# Nanobody substitutions against a Sphingomonadaceae thermonuclease family protein

Target, a thermonuclease family protein from Sphingomonadaceae (possibly a single domain): MFSGVVRYVGDGDSLCIGPKGKPDRWVEVRLADFNAPELNERGGQRAKALLRQLAMGRRLVCTAGRRSYDRVVAACTRDGRAVGDELRRRGGTEGGR

Starting nanobody (both chains are numbered sequentially, without an antibody numbering scheme): QVQLVETGGGLVQAGGSLRLSCAASGSTSGIRVMGWFRQAPGKEREFVATISLSGKMTYYADSVKGRFTISRDNGKNMVYLQMHSLKPEDTAIYYCAAAPVFRLGGGGEWDYWGQGTQVTVSS

A model of the two together, with the target as the first chain:
Amino acid sequence: MFSGVVRYVGDGDSLCIGPKGKPDRWVEVRLADFNAPELNERGGQRAKALLRQLAMGRRLVCTAGRRSYDRVVAACTRDGRAVGDELRRRGGTEGGR
Amino acid sequence: QVQLVETGGGLVQAGGSLRLSCAASGSTSGIRVMGWFRQAPGKEREFVATISLSGKMTYYADSVKGRFTISRDNGKNMVYLQMHSLKPEDTAIYYCAAAPVFRLGGGGEWDYWGQGTQVTVSS
């Protein structure tokens, strides 16, 4: 289990958390509970905007399911609420499923 | 064993544009981040921009924000630096670099470096 403040939203299911002004210490997180369309697919830019509205600048608490060298696949909560569930409640649609 | 080859350098007038390319080859499966650095004569090498393996996370030095764009080809090991609104102070040798550890801010020691390509911006 780990936590941090969202500093960057890369697309609708990827973000970085970590200390302000220290991008070398940021962790890239891929959300385990939401599969957004790719940025170049229909809906990708909207999905990115929704995640940014929900999470940017907010503290997330995440539980890692697995990891790779460049990012961690995790389920995350904001204020105790699953980010994937909040995205769906706000009209987020998932790609390629 | 990773080889990085930069192309696209040259002479350009101030206000002009230039696009640099970096091709990575060899044992590239371990690369997690790529980026651009530059070194002007008599100065220390400085960070310019980075991009994650996924292509989704980018970071820029303050001196180039809004003028330079780093991109990559859908997770392939080809990285580009599109430069607009070039200034004489952008004159430098531009180096492509790669690392097996995620570091978006360009700090620390990077594992792989290209030979560099000269960019000269005339006033």
């Amino acid at each position: 289990m780990f936590s941090g403040v969202v500093r960057y939203v890369g697309d609708g299911d990827s973000l970085c958390i970590g200390p302000k002004g220290k991008p070398d210490r940021w962790v890239e997180v891929r959300l385990a509970d939401f599969n957004a369309p790719e940025l170049n697919e229909r809906g990708g830019q909207r999905a990115k905007a929704l995640l940014r509205q929900l999470a940017m600048g907010r503290r997330l608490v995440c539980t890692a399911g697995r990891r790779s060298y460049d990012r961690v696949v995790a389920a995350c909560t904001r204020d105790g609420r699953a980010v994937g569930d909040e995205l769906r409640r706000r009209g987020g649609t998932e790609g390629g499923r | 064993q990773v080889q990085l080859v930069e192309t696209g350098g040259g002479l350009v007038q101030a206000g002009g544009s230039l696009r640099l390319s970096c091709a990575a080859s060899g044992s590239t499966s371990g690369i997690r981040v790529m980026g651009w650095f530059r070194q002007a004569p008599g100065k220390e090498r400085e960070f310019v921009a980075t991009i994650s393996l996924s292509g989704k996370m980018t970071y820029y030095a303050d001196s180039v924000k809004g003028r330079f764009t780093i991109s990559r080809d859908n997770g392939k090991n080809m990285v580009y630096l599109q430069m607009h609104s070039l200034k004489p102070e952008d004159t430098a040798i531009y180096y492509c670099a790669a690392a097996p550890v995620f570091r978006l801010g360009g700090g620390g020691e990077w594992d792989y470096w290209g030979q560099g390509t000269q960019v000269t911006v005339s006033s």

All structures and binding outcomes here are computed predictions, with no experimental measurement behind them.

## CDR2 and CDR3 opposite target Glu28, Asp24 and Trp26

Changing Ser54 to Asp in the nanobody's CDR2 was predicted to be harmful relative to the starting design. The serine had formed a hydrogen bond with Glu28, on a strand of the target, whereas the variant had no reliably modelled binding pose. Aspartate would replace a neutral hydrogen-bond donor with a negative charge beside another carboxylate, so repulsion was a plausible cause. The starting design remained the current lead.

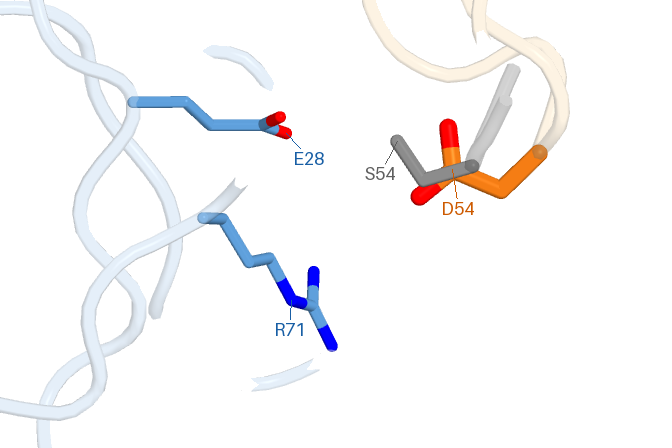
Ser54 to Asp near target Glu28 and Arg71, with the old side chain in gray, the new one in orange and target residues in blue. These views use one predicted model apiece and draw its polar contacts as dashes; the text goes by what most predictions agree on, which may be fewer bonds.

For Arg103 to Glu, in CDR3, the predicted effect was harmful. The arginine had rested against target Asp24, in a helical segment, and the glutamate variant could not be placed with confidence. Although the original contact was not a salt bridge, reversing the charge next to an aspartate probably made the loop's approach less favorable.

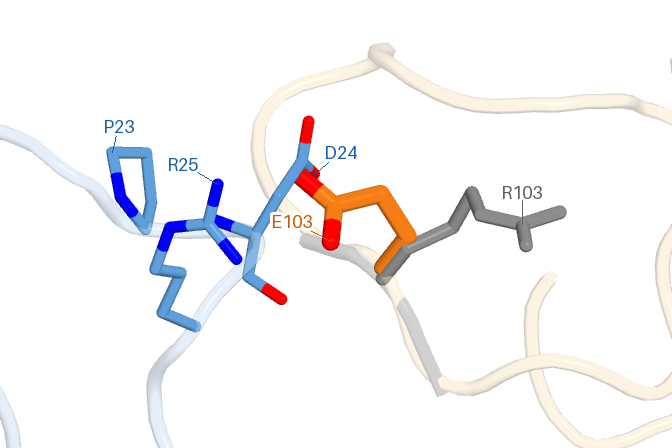
Arg103 to Glu, laid onto the earlier design's pose, with target Pro23, Asp24 and Arg25.

The substitution of Ser54 to Arg was predicted to be harmful. In principle, arginine could have traded the serine's hydrogen bond for a salt bridge with target Glu28, but no dependable complex emerged. Since both charges had fared worse than serine, the site appeared to suit a small, neutral side chain.

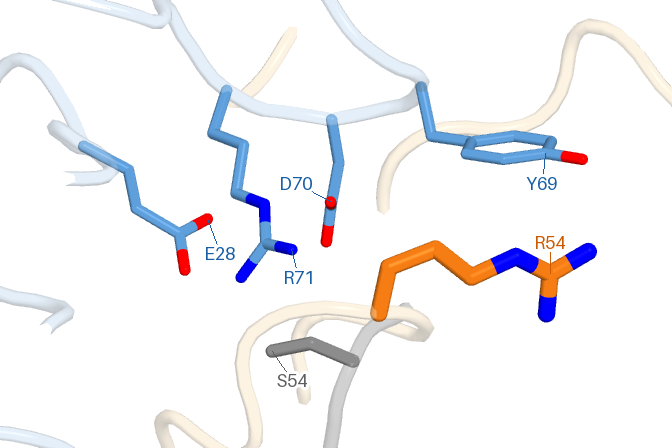
Ser54 to Arg with target Glu28, Tyr69, Asp70 and Arg71.

Tyr59 to Gly, in CDR2, was predicted to be a harmful change. The tyrosine had lain against target Pro23 and Trp26, whose rings are good partners for an aromatic side chain. Glycine removed that surface and would also loosen the backbone, either of which might explain why the variant's position on the target was uncertain.

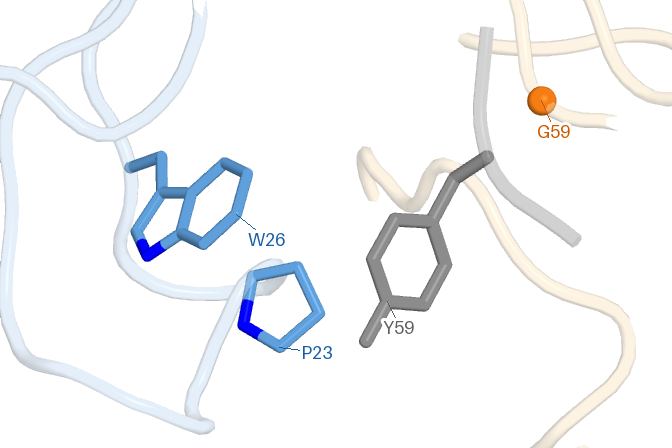
Tyr59 to Gly with target Pro23 and Trp26.

In CDR3, Gly106 to Pro was predicted to be harmful. Nanobody Gly105, Gly106 and Gly107 had each made a backbone hydrogen bond with target Asp24. Proline has no amide hydrogen to offer a carboxylate and restricts the shapes a loop can take. The lack of a credible pose for the variant was consistent with disruption of this backbone grip.

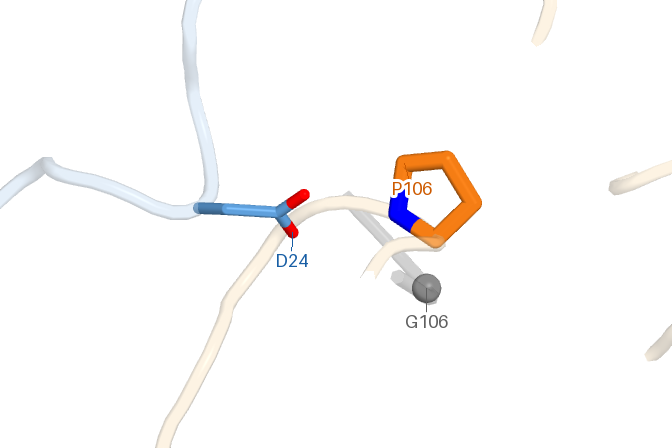
Gly106 to Pro with target Asp24.

The variant carrying Tyr59 to Leu had a harmful predicted outcome. It yielded no trustworthy arrangement to replace the tyrosine's contact with target Pro23 and Trp26. Leucine is hydrophobic but shorter and not flat, which suggested that nonpolar character alone was insufficient here.

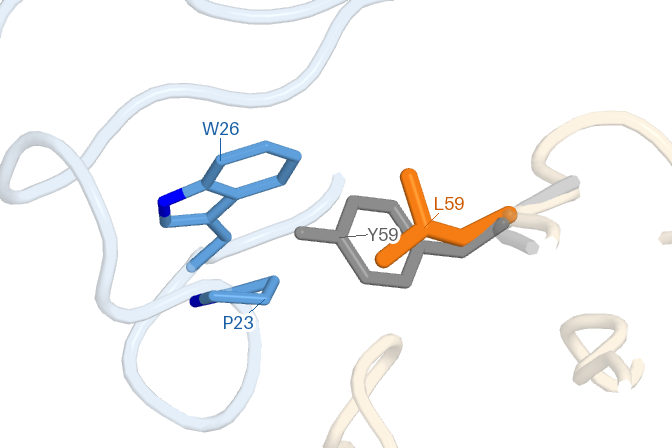
Tyr59 to Leu with target Pro23 and Trp26.

Gly106 to Ser and Gly107 to Thr, made together, were predicted to be harmful. Both glycines had bonded to target Asp24 through the backbone, and the variant's binding mode was unresolved. Serine and threonine keep their amide hydrogens, so the difficulty may have been crowding or a loop shape accessible mainly to glycine. The effects of the two substitutions could not be separated.

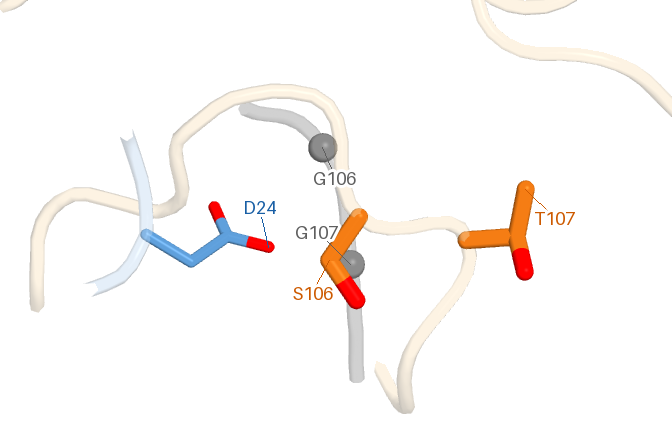
Gly106 to Ser and Gly107 to Thr, laid onto the earlier design's pose, with target Asp24.

With Tyr59 to Thr, the prediction was a harmful effect. No convincing pose was obtained, and the short, branched threonine was unlikely to reach across target Pro23 and Trp26 as tyrosine had. Taken with glycine and leucine, it pointed to a preference for a large aromatic ring. None of these variants displaced the starting design.

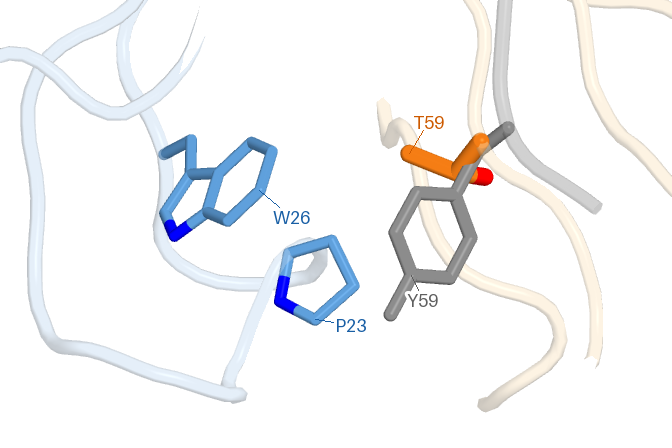
Tyr59 to Thr with target Pro23 and Trp26.

## The target's strand surface and neighboring Trp26

Met57 to Phe, in CDR2, was predicted to be helpful. The methionine had sat on a strand surface formed by target Tyr8, Gly10, Ser14, Leu15, Cys16 and Glu28, and phenylalanine touched the same residues. The benefit may therefore have come from fit: a rigid, flat ring could cover the space left open by Gly10 and the small neighboring side chains better than a flexible chain could. The hydrogen bond from nanobody Ser54 to target Glu28 disappeared, indicating that it was dispensable in this setting. This variant became the current lead.

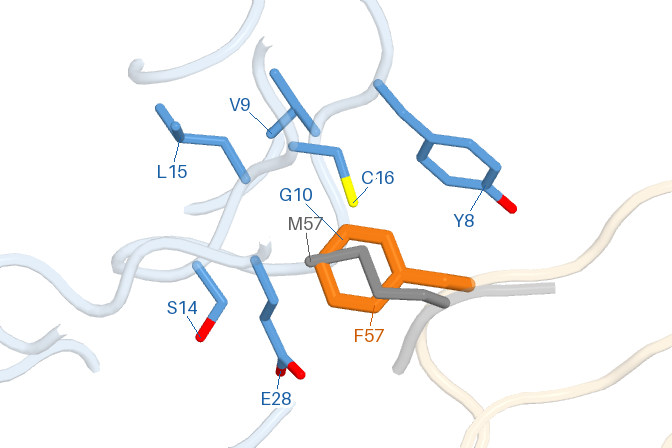
Met57 to Phe with target Tyr8, Gly10, Ser14, Leu15, Cys16 and Glu28.

Taking Phe57 to Lys was predicted to be strongly harmful compared with the current lead. The ring's broad contact with the target strands gave way to a complex that could not be modelled reliably. Lysine might have paired with target Glu28, but losing the ring and burying a charge against Tyr8, Leu15 and Cys16 probably cost more than such a pairing could repay.

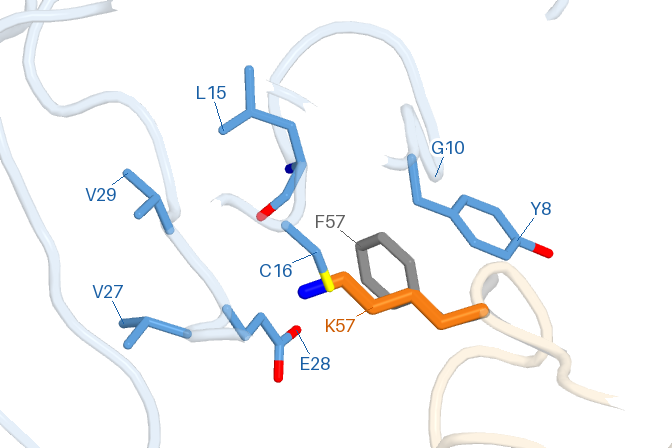
Phe57 to Lys, laid onto the earlier design's pose, with target Tyr8, Gly10, Leu15, Cys16 and Glu28.

The predicted effect of Leu104 to His, in CDR3, was very harmful. In the current lead, the leucine made a nonpolar contact with target Trp26, a loop residue; with histidine, no pose was well supported. The more polar, rigid imidazole may have been a poor substitute for leucine against the indole ring.

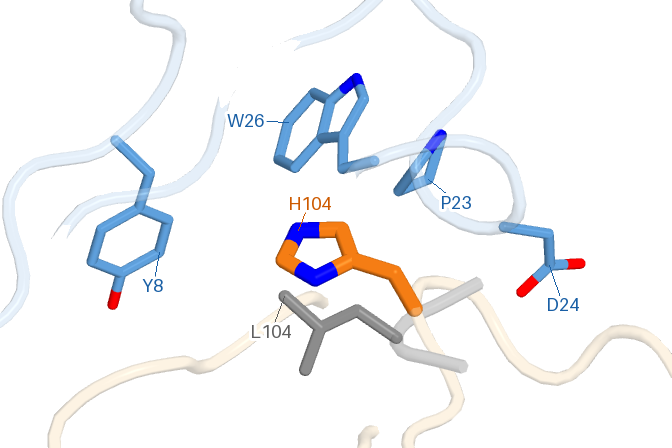
Leu104 to His, laid onto the earlier design's pose, with target Tyr8, Pro23, Asp24 and Trp26.

A CDR2 variant combining Lys56 to Leu with Thr58 to Val was predicted to be helpful. The lysine had contacted target Gly10 and Asp11 and formed salt bridges with Asp11 and Glu38. Leucine gave up the salt bridges but stayed against Gly10 and Asp11. At nanobody position 58, valine lost the threonine's side-chain hydrogen bond to target Tyr8 while preserving the backbone one.

Exposed polar interactions compete with water and can be worth little, so similar coverage by nonpolar side chains may have been the better bargain. Neither substitution was tested alone, and the gain could be assigned only to the pair. Both were carried forward with Phe57 in the current lead.

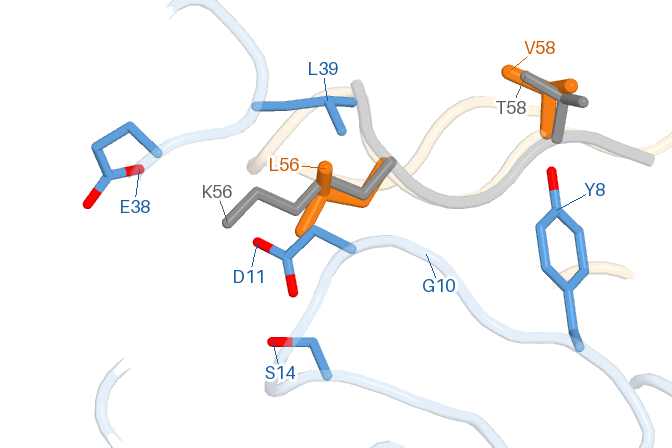
Lys56 to Leu and Thr58 to Val with target Tyr8, Gly10, Asp11, Glu38 and Leu39.

Leu104 to Arg was predicted to be markedly harmful. The leucine had still been in contact with target Trp26, and the arginine variant did not settle into a believable pose. Arginine can stack on tryptophan, and target Asp24 lay nearby, yet neither possibility appeared to compensate. Together with histidine, this suggested that the position favored a nonpolar side chain.

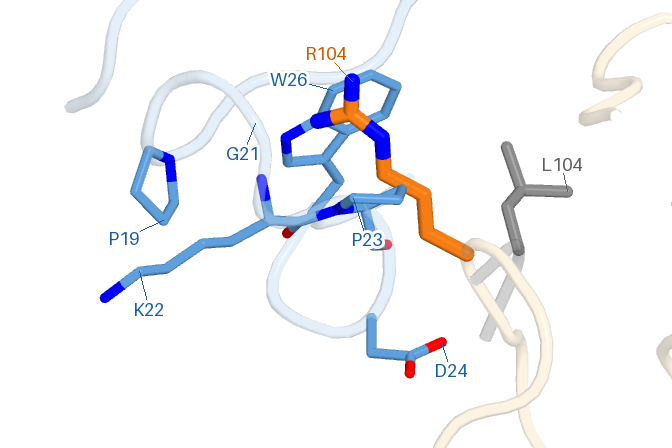
Leu104 to Arg, laid onto the earlier design's pose, with target Lys22, Pro23, Asp24 and Trp26.

## CDR1, CDR2 and CDR3 across the strands and adjoining loops

Arg32 to Phe in CDR1, paired with Phe57 to Val, was predicted to be very harmful. The arginine had leaned on Tyr69 and Asp70 in a target loop, while the phenylalanine had covered the strand surface. The variant's placement was too uncertain for new contacts to be assigned. Valine was probably too short to span the strands, and the other substitution removed a positive charge beside Asp70, but either could have been responsible.

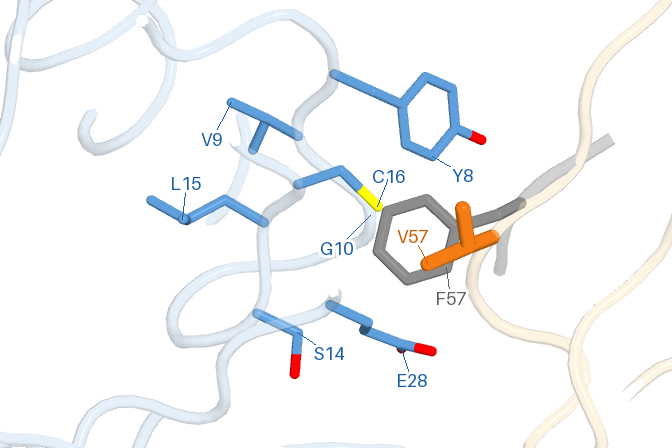
Phe57 to Val with target Tyr8, Gly10, Ser14, Leu15, Cys16 and Glu28.

For Phe57 to Tyr together with Arg103 to Phe, the predicted outcome was strongly harmful. Tyr57 kept most of the strand contacts and added a hydrogen bond to the backbone of target Leu15, although it no longer touched Ser14. Nanobody Tyr59, whose contact had narrowed to target Pro23 in the current lead, regained Trp26. In CDR3, however, Phe103 only grazed target Asp24, against which the arginine had rested, and Gly106 lost its backbone bond to that residue.

A loosened hold on Asp24 was a plausible explanation, though a cost from accommodating the tyrosine hydroxyl could not be excluded. A new hydrogen bond had evidently not been enough to make a better design.

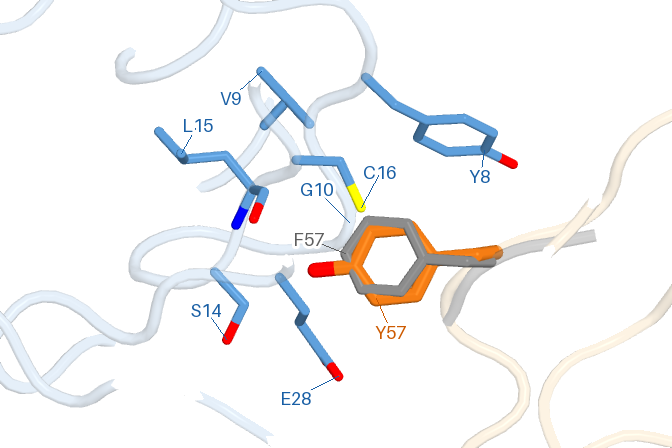
Phe57 to Tyr with target Tyr8, Gly10, Ser14, Leu15, Cys16 and Glu28.

Introducing Arg32 to Lys and Leu56 to Gly together was predicted to be highly harmful. The original side chains had met target Tyr69 and Asp70, and Gly10 and Asp11, respectively, and no secure pose remained after their replacement. Lysine preserved the charge but lacked arginine's flat guanidinium group, while glycine removed the leucine's surface and added flexibility. Their separate effects were unknown, and the current lead was retained.

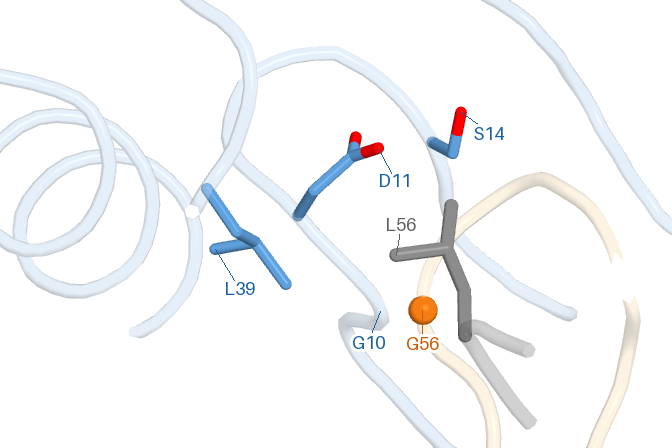
Leu56 to Gly with target Gly10, Asp11, Ser14 and Leu39.

## The Pro23 and Trp26 patch

Tyr59 to Trp was predicted to be helpful. In the current lead, the tyrosine had touched only target Pro23, whereas tryptophan reached both Pro23 and Trp26. Nanobody Leu104 also gained a contact with target Tyr8. The larger indole probably completed a nonpolar cluster between CDR2, CDR3 and the target, in keeping with the poorer results for glycine, leucine and threonine. The substitution was kept.

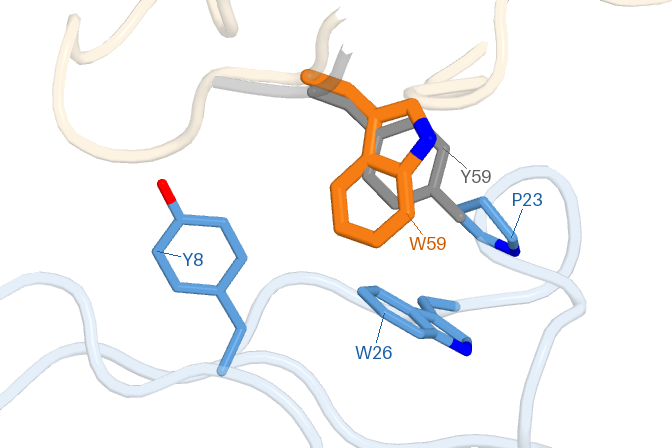
Tyr59 to Trp with target Tyr8, Pro23 and Trp26.

## The assembled interface

The best design overall carried Lys56 to Leu, Met57 to Phe, Thr58 to Val and Tyr59 to Trp, all in CDR2. Its interface was modelled with confidence, and its predicted binding was far better than that of the starting nanobody.

Final nanobody: QVQLVETGGGLVQAGGSLRLSCAASGSTSGIRVMGWFRQAPGKEREFVATISLSGLFVWYADSVKGRFTISRDNGKNMVYLQMHSLKPEDTAIYYCAAAPVFRLGGGGEWDYWGQGTQVTVSS

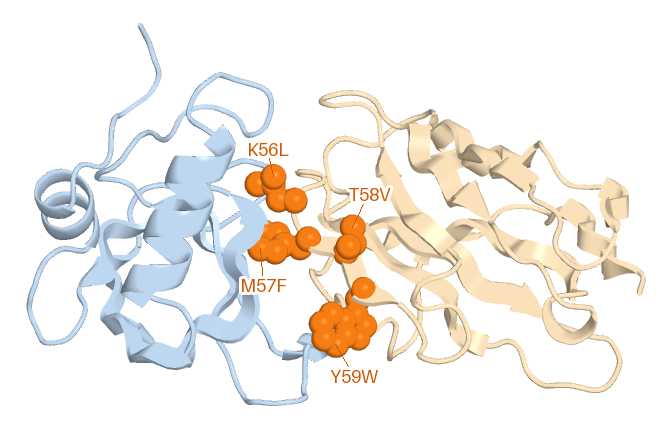
The whole final complex, with the target in pale blue, the nanobody in pale orange and the side chains that differ from the start as orange spheres.

## What the predictions favored against this target

The predictions favored a largely nonpolar CDR2 with aromatic side chains at nanobody positions 57 and 59. Phenylalanine suited position 57, over the target strands from Tyr8 to Cys16 and Glu28, and tryptophan suited position 59, against target Pro23 and Trp26. Leu56, beside target Gly10, Asp11 and Leu39, was favored jointly with Val58, which kept a backbone hydrogen bond to target Tyr8.

In CDR3, the preferred arrangement placed Phe102 against target Cys16, Trp26 and Glu28, and Leu104 against target Tyr8 and Trp26. Arg103 and the backbone of glycines 105 to 107 held target Asp24. Nanobody Arg32 and Leu53 contacted target Asp70, with the arginine bonding to its backbone despite the nearby positive charge of target Arg67. Support for these residues was uneven, since Leu53, Phe102 and Gly105 were never varied, and Arg32 and Gly107 changed only in pairs.

The predictions disfavored either charge at nanobody position 54, lysine at 57, smaller nonaromatic residues at 59, an acid at 103, polar or charged residues at 104, and proline or added side chains at the tested CDR3 glycines. Overall, they favored close nonpolar coverage of the target's strands and rings over added charges, with the backbone grip on target Asp24 left intact.